User: The target is a class I SAM-dependent methyltransferase from Roseibium aggregatum.

Target sequence: MITLDQVEKARRNYASLLRQFMIEGNSYHDRAPLLPHNLIRNCQLIVDRYELLKLIPKHGICAEIGTDKAAFAKKILELTDPKKLHIFELDTSRIEYENIQIAIEVGKCSVVEGDSAVNLSKFDDCFFDWVYIDGDHRYGGVKKDLEIAAQKVKQDGLIVLNDYTTWSPVGMTHCGVARAVNEFCIENNYELIFMAFQTMFYNDVVIRRVD

Starting antibody Fv, with heavy (HC) and light (LC) chains each numbered sequentially: VH: DVQLQESGPSLVKPSQTLSLTCSVTGDSVSSGDWSWIRKFPGNRLEYMGYVDLSGITYYNPSLKSRISITRDTSKNQYYLDLNSVTTEDTATYYCANVALEYWGQGTLVTVSA VL: DIVLTQSPATLSVTPGNSVSLSCRASQSVKKYFHWYQQKSHESPRLLIKFVSELLSGIPSRFSGSGSGTDFTLSINSVETEDFGMYFCQQLDKQNRTFGGGTKLEIK

Structure prediction before any mutation:
Amino acid sequence: MITLDQVEKARRNYASLLRQFMIEGNSYHDRAPLLPHNLIRNCQLIVDRYELLKLIPKHGICAEIGTDKAAFAKKILELTDPKKLHIFELDTSRIEYENIQIAIEVGKCSVVEGDSAVNLSKFDDCFFDWVYIDGDHRYGGVKKDLEIAAQKVKQDGLIVLNDYTTWSPVGMTHCGVARAVNEFCIENNYELIFMAFQTMFYNDVVIRRVD
Amino acid sequence: DVQLQESGPSLVKPSQTLSLTCSVTGDSVSSGDWSWIRKFPGNRLEYMGYVDLSGITYYNPSLKSRISITRDTSKNQYYLDLNSVTTEDTATYYCANVALEYWGQGTLVTVSA
Amino acid sequence: DIVLTQSPATLSVTPGNSVSLSCRASQSVKKYFHWYQQKSHESPRLLIKFVSELLSGIPSRFSGSGSGTDFTLSINSVETEDFGMYFCQQLDKQNRTFGGGTKLEIK
Repeated sequence: MITLDQVEKARRNYASLLRQFMIEGNSYHDRAPLLPHNLIRNCQLIVDRYELLKLIPKHGICAEIGTDKAAFAKKILELTDPKKLHIFELDTSRIEYENIQIAIEVGKCSVVEGDSAVNLSKFDDCFFDWVYIDGDHRYGGVKKDLEIAAQKVKQDGLIVLNDYTTWSPVGMTHCGVARAVNEFCIENNYELIFMAFQTMFYNDVVIRRVD
Repeated sequence: DVQLQESGPSLVKPSQTLSLTCSVTGDSVSSGDWSWIRKFPGNRLEYMGYVDLSGITYYNPSLKSRISITRDTSKNQYYLDLNSVTTEDTATYYCANVALEYWGQGTLVTVSA
Repeated sequence: DIVLTQSPATLSVTPGNSVSLSCRASQSVKKYFHWYQQKSHESPRLLIKFVSELLSGIPSRFSGSGSGTDFTLSINSVETEDFGMYFCQQLDKQNRTFGGGTKLEIK
């Protein structure tokens, strides 16, 4: 039986090793650059991701990158009533199809198996009203998904990203999403317009092109 | 008031490509998901695949190496190409929406030397 | 892959009598299960969606029931216009599969 003392000892050992690793000049954290004021001044804080979905355009063509069991896909379908939701998932064996089966039946949802960047690249540019990114949370993976999503959303389209943070409290490891998003917004003149709170602070953010 | 109509040759030789056209009226091909289904002489139905409003296709795994479904939104048509046909591909071919609510009249295609 | 097995292959009935057509799935199937009718020289017509929901314009003598692996289409007091082929169909993830059909014919 694992005790709290064993957990605390492991935590202290982890913290000590990581500190020494960084003191030796190694890189571990994905530090996010600060956003200039003009890229955040229109950002509204939203109670949670479900209230956020009520603010996302309804009746559009949208995508979810990384769906896991499709529980959130079910909420997208219920709260945004899209013309089409394209789900991009590398491992479709985890999908609980009952969450999306009605939508597949009537042609409002489809599952596209495989690498999301490869499959998204097959769509026309400026095609999606919005895209939700919840795939690979490592910096390189998020950056890749974000760059292709920006080509595939409409000019006034929205990009939503899960896990806007530099640290995963459950995984006890760094997270690359905030770094990738902030670098992208600075480099491409995108602004944050919504931030939806989540427990454990795995918050969602919505970004759009300033102009 | 969606209407679908198949057209194409009624006879195709073995090893050739079977090519069919579905003309859609009362709706836009670019706003819907469109299917091909076939019925064999023994009354067995087989779902072949679809092309969706985004131009993305799904194919029945049994046909995946031989089938292509495409569309031309300017003509409001979508197409079936089935490669390397054999006499076992003799069937009545139907176009339909993905929910299988609206069906064409069907066209019999015979594969014979 | 889910296989749908319809029985009997042929069912002879005198008009006025009631019949039940069986469709058995190789695996448990949720409510994404449908019935089609195809009369001679016609295209298939959707009769019942989601196990038991009659489409608009379908006579009330048709009904569907079942769950799990066993599904039934019932026709109370068969009429001469009901003769033809009946197919079950289900959605398995993104694939649509049909049963082999039951021919309903006059006795």

Advisor: Every structure and outcome here is computed rather than measured, with effects on binding inferred from the interfaces of predicted complexes.

User: What does LC Lys93Tyr do?

Advisor: Predicted binding is much weaker, and the starting design remains the reference. In CDR-L3, Lys93 lies against target Tyr97 and makes a backbone hydrogen bond to target Gln101. The variant has no reliable docked structure, so I can only infer that a rigid ring fits worse than the flexible lysine.

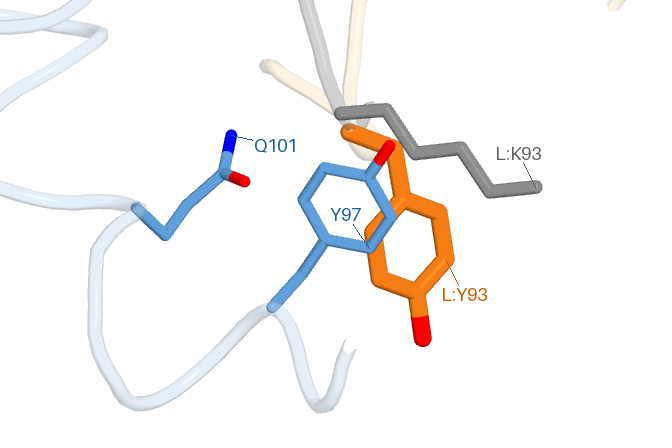
LC Lys93Tyr near target Tyr97 and Gln101, with the old side chain gray, the new one orange and target residues blue. Here and below, any dashes link polar atoms that lie close in one sampled model; the text goes by what most predictions agree on, which may be fewer bonds.

User: What about HC Asp33Tyr, HC Tyr50Thr and LC Arg96Lys together?

Advisor: The modelled interaction gets much weaker, so the reference stays. HC Asp33 forms a salt bridge with target Lys84, HC Tyr50 grazes target Ser110, and LC Arg96 hydrogen-bonds to the backbone of target Ile104 and Glu105. The variant's placement is uncertain. Losing the salt bridge could matter, but no substitution can be blamed individually.

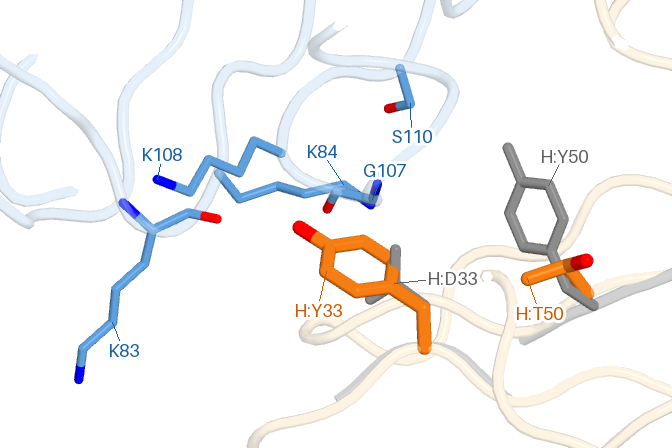
HC Asp33Tyr and Tyr50Thr, overlaid on the reference pose near target Lys83, Lys84 and Ser110.

User: And HC Ser31Asp?

Advisor: Predicted binding is about the same, and the substitution is not kept. Ser31 in CDR-H1 has no consistent contact, while aspartate forms a salt bridge with Lys83 in a target loop. The charges match, but such pairs often gain little because water already solvates both partners well.

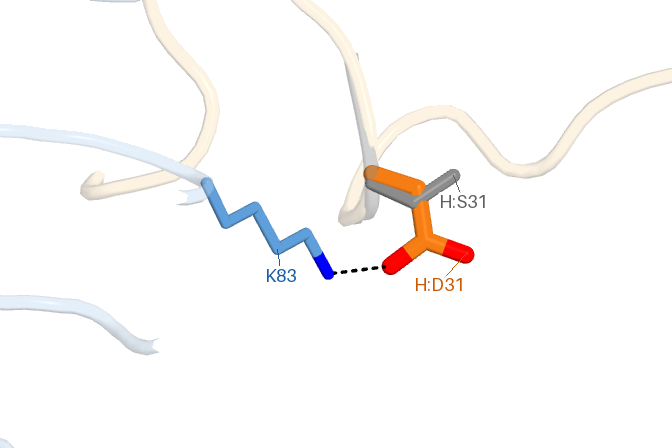
HC Ser31Asp beside target Lys83.

User: What happens with HC Asp52Glu?

Advisor: The modelled interaction gets stronger, making this the new reference. Asp52 in CDR-H2 rests against target Lys84 and pairs with its charge. Glutamate keeps the packing and trades the salt bridge for hydrogen bonds to target His86 and Ser110. Its extra methylene probably brings these strand residues within reach, outweighing the contacts lost between HC Leu53 and target Ile61, and between HC Ser54 and His86.

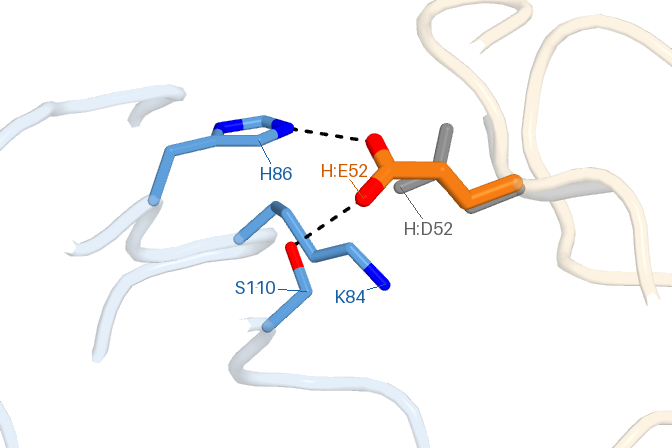
HC Asp52Glu with target Lys84, His86 and Ser110.

User: How does HC Tyr58Asp fare?

Advisor: It makes predicted binding much weaker and is dropped. Tyr58 in CDR-H2 covers target Ser110 and Val111 and hydrogen-bonds to the Val111 backbone. No dependable pose emerges with aspartate, which is probably too short and too charged to cover that strand.

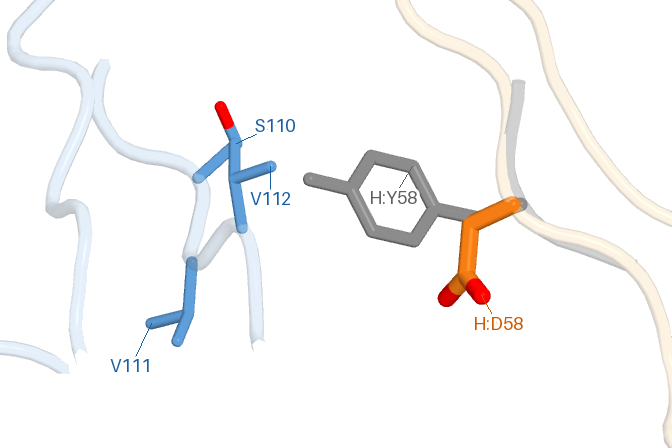
HC Tyr58Asp, overlaid on the reference pose beside target Ser110, Val111 and Val112.

User: And HC Tyr58Trp?

Advisor: Predicted binding is weaker, so tyrosine stays. Tryptophan keeps no consistent target contact. HC Leu53 also comes away from target Lys84, and LC Gln94 from target Ile104. An aromatic ring alone appears insufficient, and tyrosine's shape and hydroxyl may both matter.

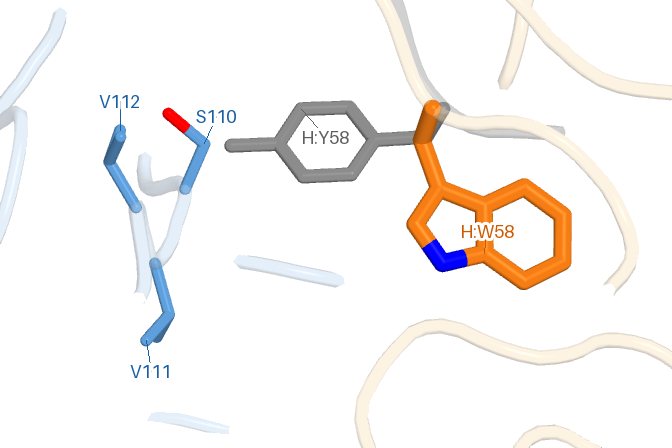
HC Tyr58Trp near target Ser110, Val111 and Val112.

User: What about combining HC Ser31Asp, LC Leu91Phe and LC Asp92Tyr?

Advisor: Together they strengthen the modelled interaction, and all three enter the reference. HC Asp31 again pairs with target Lys83. In CDR-L3, Leu91 lies against Gln101, Ile104 and Glu105 of a target helix, whereas Phe91 packs against Glu105 and makes a backbone hydrogen bond to Gln101. Asp92 only brushes Gln101, and Tyr92 lightly touches target Tyr97 and Glu98 too.

Elsewhere, LC Lys30 gains a salt bridge with Glu98, LC Phe50 replaces LC Lys31 against target Ile102, and HC Glu52 stops packing against target Lys84. Ser31Asp alone changes little in the starting design, which points toward the LC pair, but neither is tested separately.

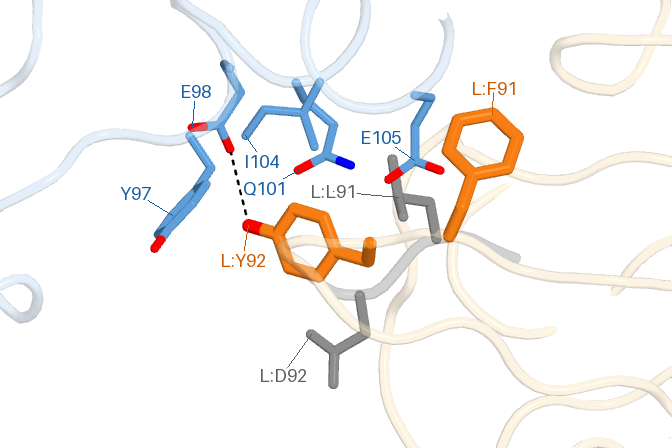
LC Leu91Phe and Asp92Tyr with target Tyr97, Glu98, Gln101, Ile104 and Glu105.

User: What does LC Lys30Ile do?

Advisor: It leaves predicted binding essentially unchanged, and the reference keeps lysine. Lys30 in CDR-L1 packs and forms a salt bridge with target Glu98, while isoleucine only skims it. That charge pair therefore seems dispensable.

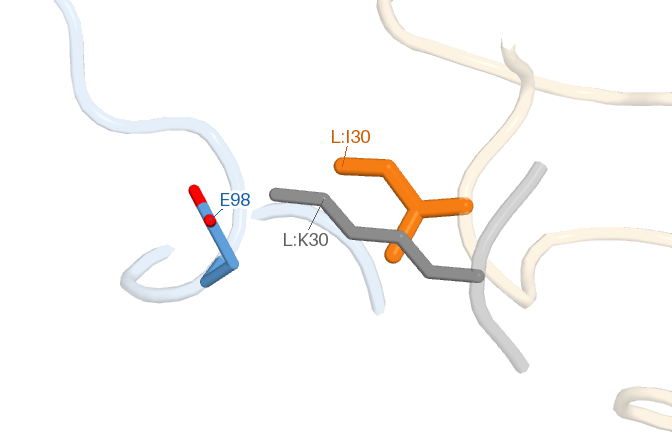
LC Lys30Ile beside target Glu98.

User: And LC Phe91Glu?

Advisor: The modelled interaction gets weaker, so Phe91 stays. Glutamate retains the backbone hydrogen bond to target Gln101 and the packing against target Glu105, but puts two negative charges close together. Repulsion is the likely cost. LC Arg96 also loses its hydrogen bond to the Glu105 backbone.

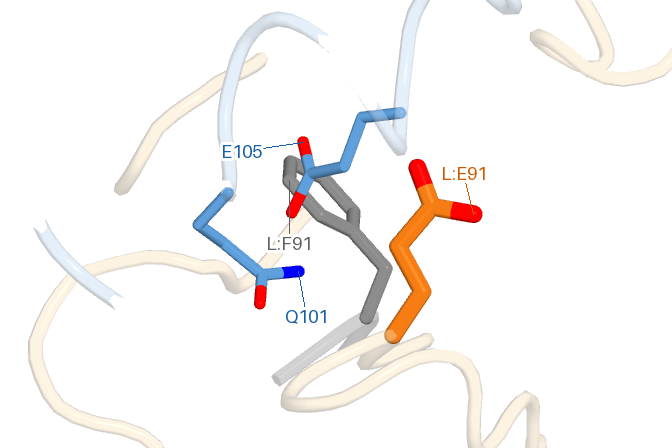
LC Phe91Glu with target Gln101 and Glu105.

User: How about HC Asp31Glu?

Advisor: There is no real change in predicted binding, and Asp31 remains. Glutamate preserves the salt bridge with target Lys83 and exchanges packing against it for a backbone hydrogen bond, while LC Arg96 loses its bond to target Glu105. The flexible lysine can apparently meet an acid of either length.

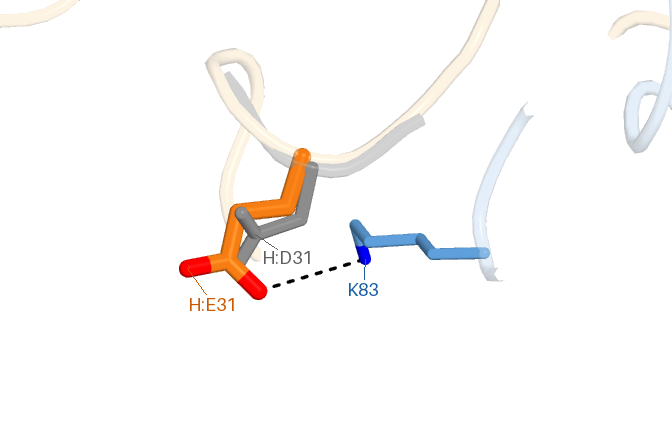
HC Asp31Glu beside target Lys83.

User: What happens with LC Lys30Arg?

Advisor: The modelled interaction holds about level, so the reference is unchanged. Arginine keeps the salt bridge with target Glu98 without lysine's packing. Since isoleucine does about as well, this position seems tolerant.

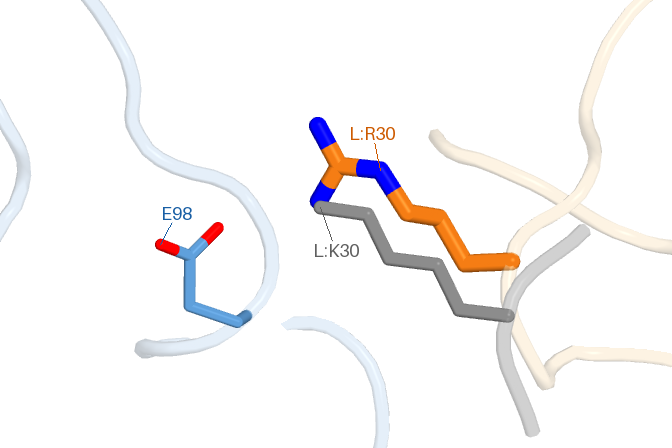
LC Lys30Arg beside target Glu98.

User: And LC Gln94Gly?

Advisor: Predicted binding stays about where it is, and glycine is not adopted. Gln94 in CDR-L3 sits against target Val111, a contact glycine gives up. Hydrogen bonds from LC Lys93 to target Gln101 and from LC Arg96 to target Glu105 also disappear. The contacts do not explain why these losses cost so little.

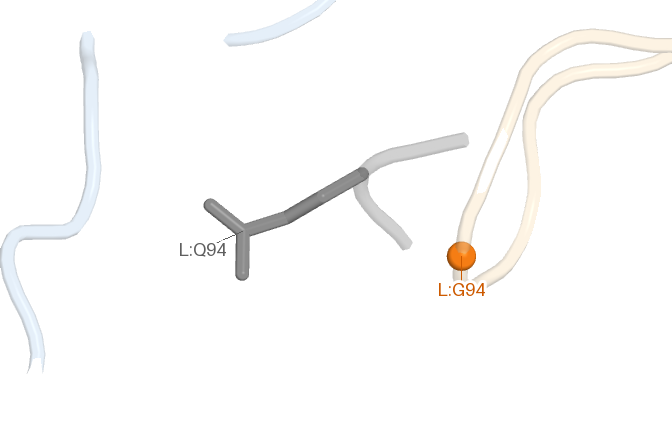
LC Gln94Gly, with the reference binder overlaid on the variant's pose and no target residue close enough to draw.

User: What does LC Phe50Glu do?

Advisor: The modelled interaction is similar in strength, so Phe50 stays. Both side chains at this CDR-L2 position lie against target Ile102, glutamate presumably through its methylenes. New packing of LC Tyr32 against Ile102 and HC Glu52 against target Lys84 may compensate for the missing ring.

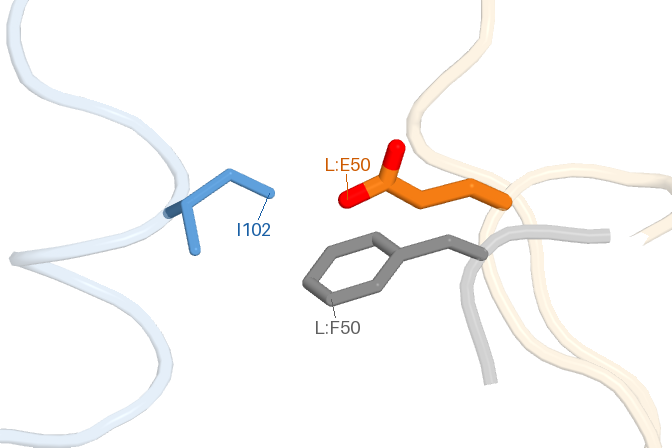
LC Phe50Glu beside target Ile102.

User: What about HC Tyr58Leu, HC Ala99Val and LC Tyr32Val together?

Advisor: Predicted binding is much weaker, and none is kept. HC Tyr58 lightly touches target Ser110, Val111 and Val112 in this reference, while leucine makes no lasting contact. In CDR-H3, Val99 packs against target Val106, which alanine only grazes. LC Val32 still meets target Gln101, as tyrosine does, and LC Arg96 loses its bond to target Glu105. The other results at HC position 58 make Tyr58Leu a suspect, but this variant cannot isolate it.

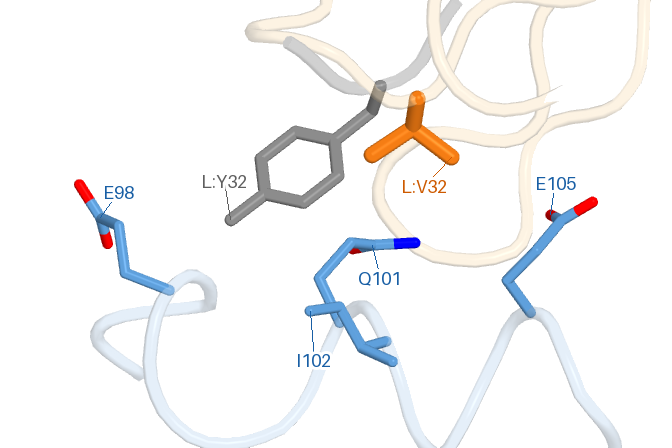
LC Tyr32Val with target Glu98, Gln101, Ile102 and Glu105.

User: And HC Ser54Gly?

Advisor: The modelled interaction gets stronger, and this becomes the reference. Ser54 in CDR-H2 packs against target Phe123 and Phe127, while glycine only brushes them and target His86. The gains lie nearby: HC Glu52 regains its salt bridge with target Lys84 and packs against His86, and HC Asp33 meets target Gly107. Glycine's small size and backbone freedom may let the loop settle better, even though LC Arg96 loses its bond to target Glu105.

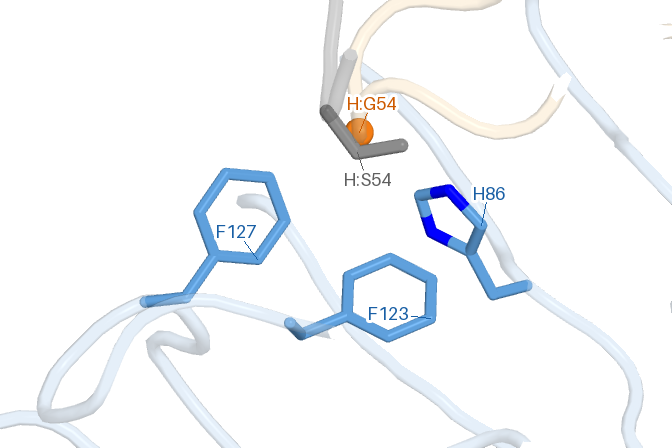
HC Ser54Gly near target His86, Phe123 and Phe127.

User: Which design is best overall?

Advisor: The current reference, which carries HC Ser31Asp, Asp52Glu and Ser54Gly with LC Leu91Phe and Asp92Tyr. Its predicted binding is much stronger than the starting design's, and its interface is modelled with confidence.

Final sequence: VH: DVQLQESGPSLVKPSQTLSLTCSVTGDSVSDGDWSWIRKFPGNRLEYMGYVELGGITYYNPSLKSRISITRDTSKNQYYLDLNSVTTEDTATYYCANVALEYWGQGTLVTVSA VL: DIVLTQSPATLSVTPGNSVSLSCRASQSVKKYFHWYQQKSHESPRLLIKFVSELLSGIPSRFSGSGSGTDFTLSINSVETEDFGMYFCQQFYKQNRTFGGGTKLEIK

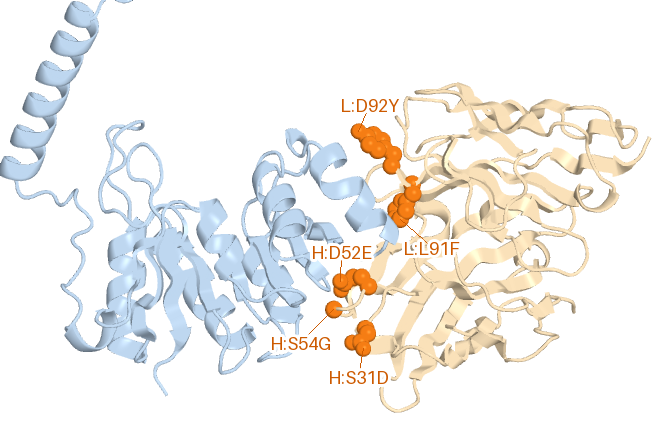
The final complex, with the target pale blue, the binder pale orange and side chains that differ from the start as orange spheres.

User: What does this target want from a binder?

Advisor: On the target's strands, the predictions favor acids facing Lys84: HC Asp33, and a glutamate at HC 52 long enough to also reach His86 and Ser110. They favor glycine at HC 54 and tyrosine at HC 58, which bonds to the target's Val111 backbone. Hydrophobic HC Leu53 and Ile56 cover the target patch of Ile61, Phe123 and Phe127, though neither is varied.

Along the target helix, they favor an uncharged, hydrophobic residue such as phenylalanine at LC 91, adopted together with LC Tyr92, and lysine at LC 93 against target Tyr97. LC Tyr32 meets target Gln101, and LC His34 hydrogen-bonds to target Glu105. HC 31 and LC 30, 50 and 94 tolerate the substitutions tried, and salt bridges to target Lys83 or Glu98 seem to add little by themselves.

The predictions argue against an acid at LC 91 beside target Glu105, tyrosine at LC 93, and replacing HC Tyr58.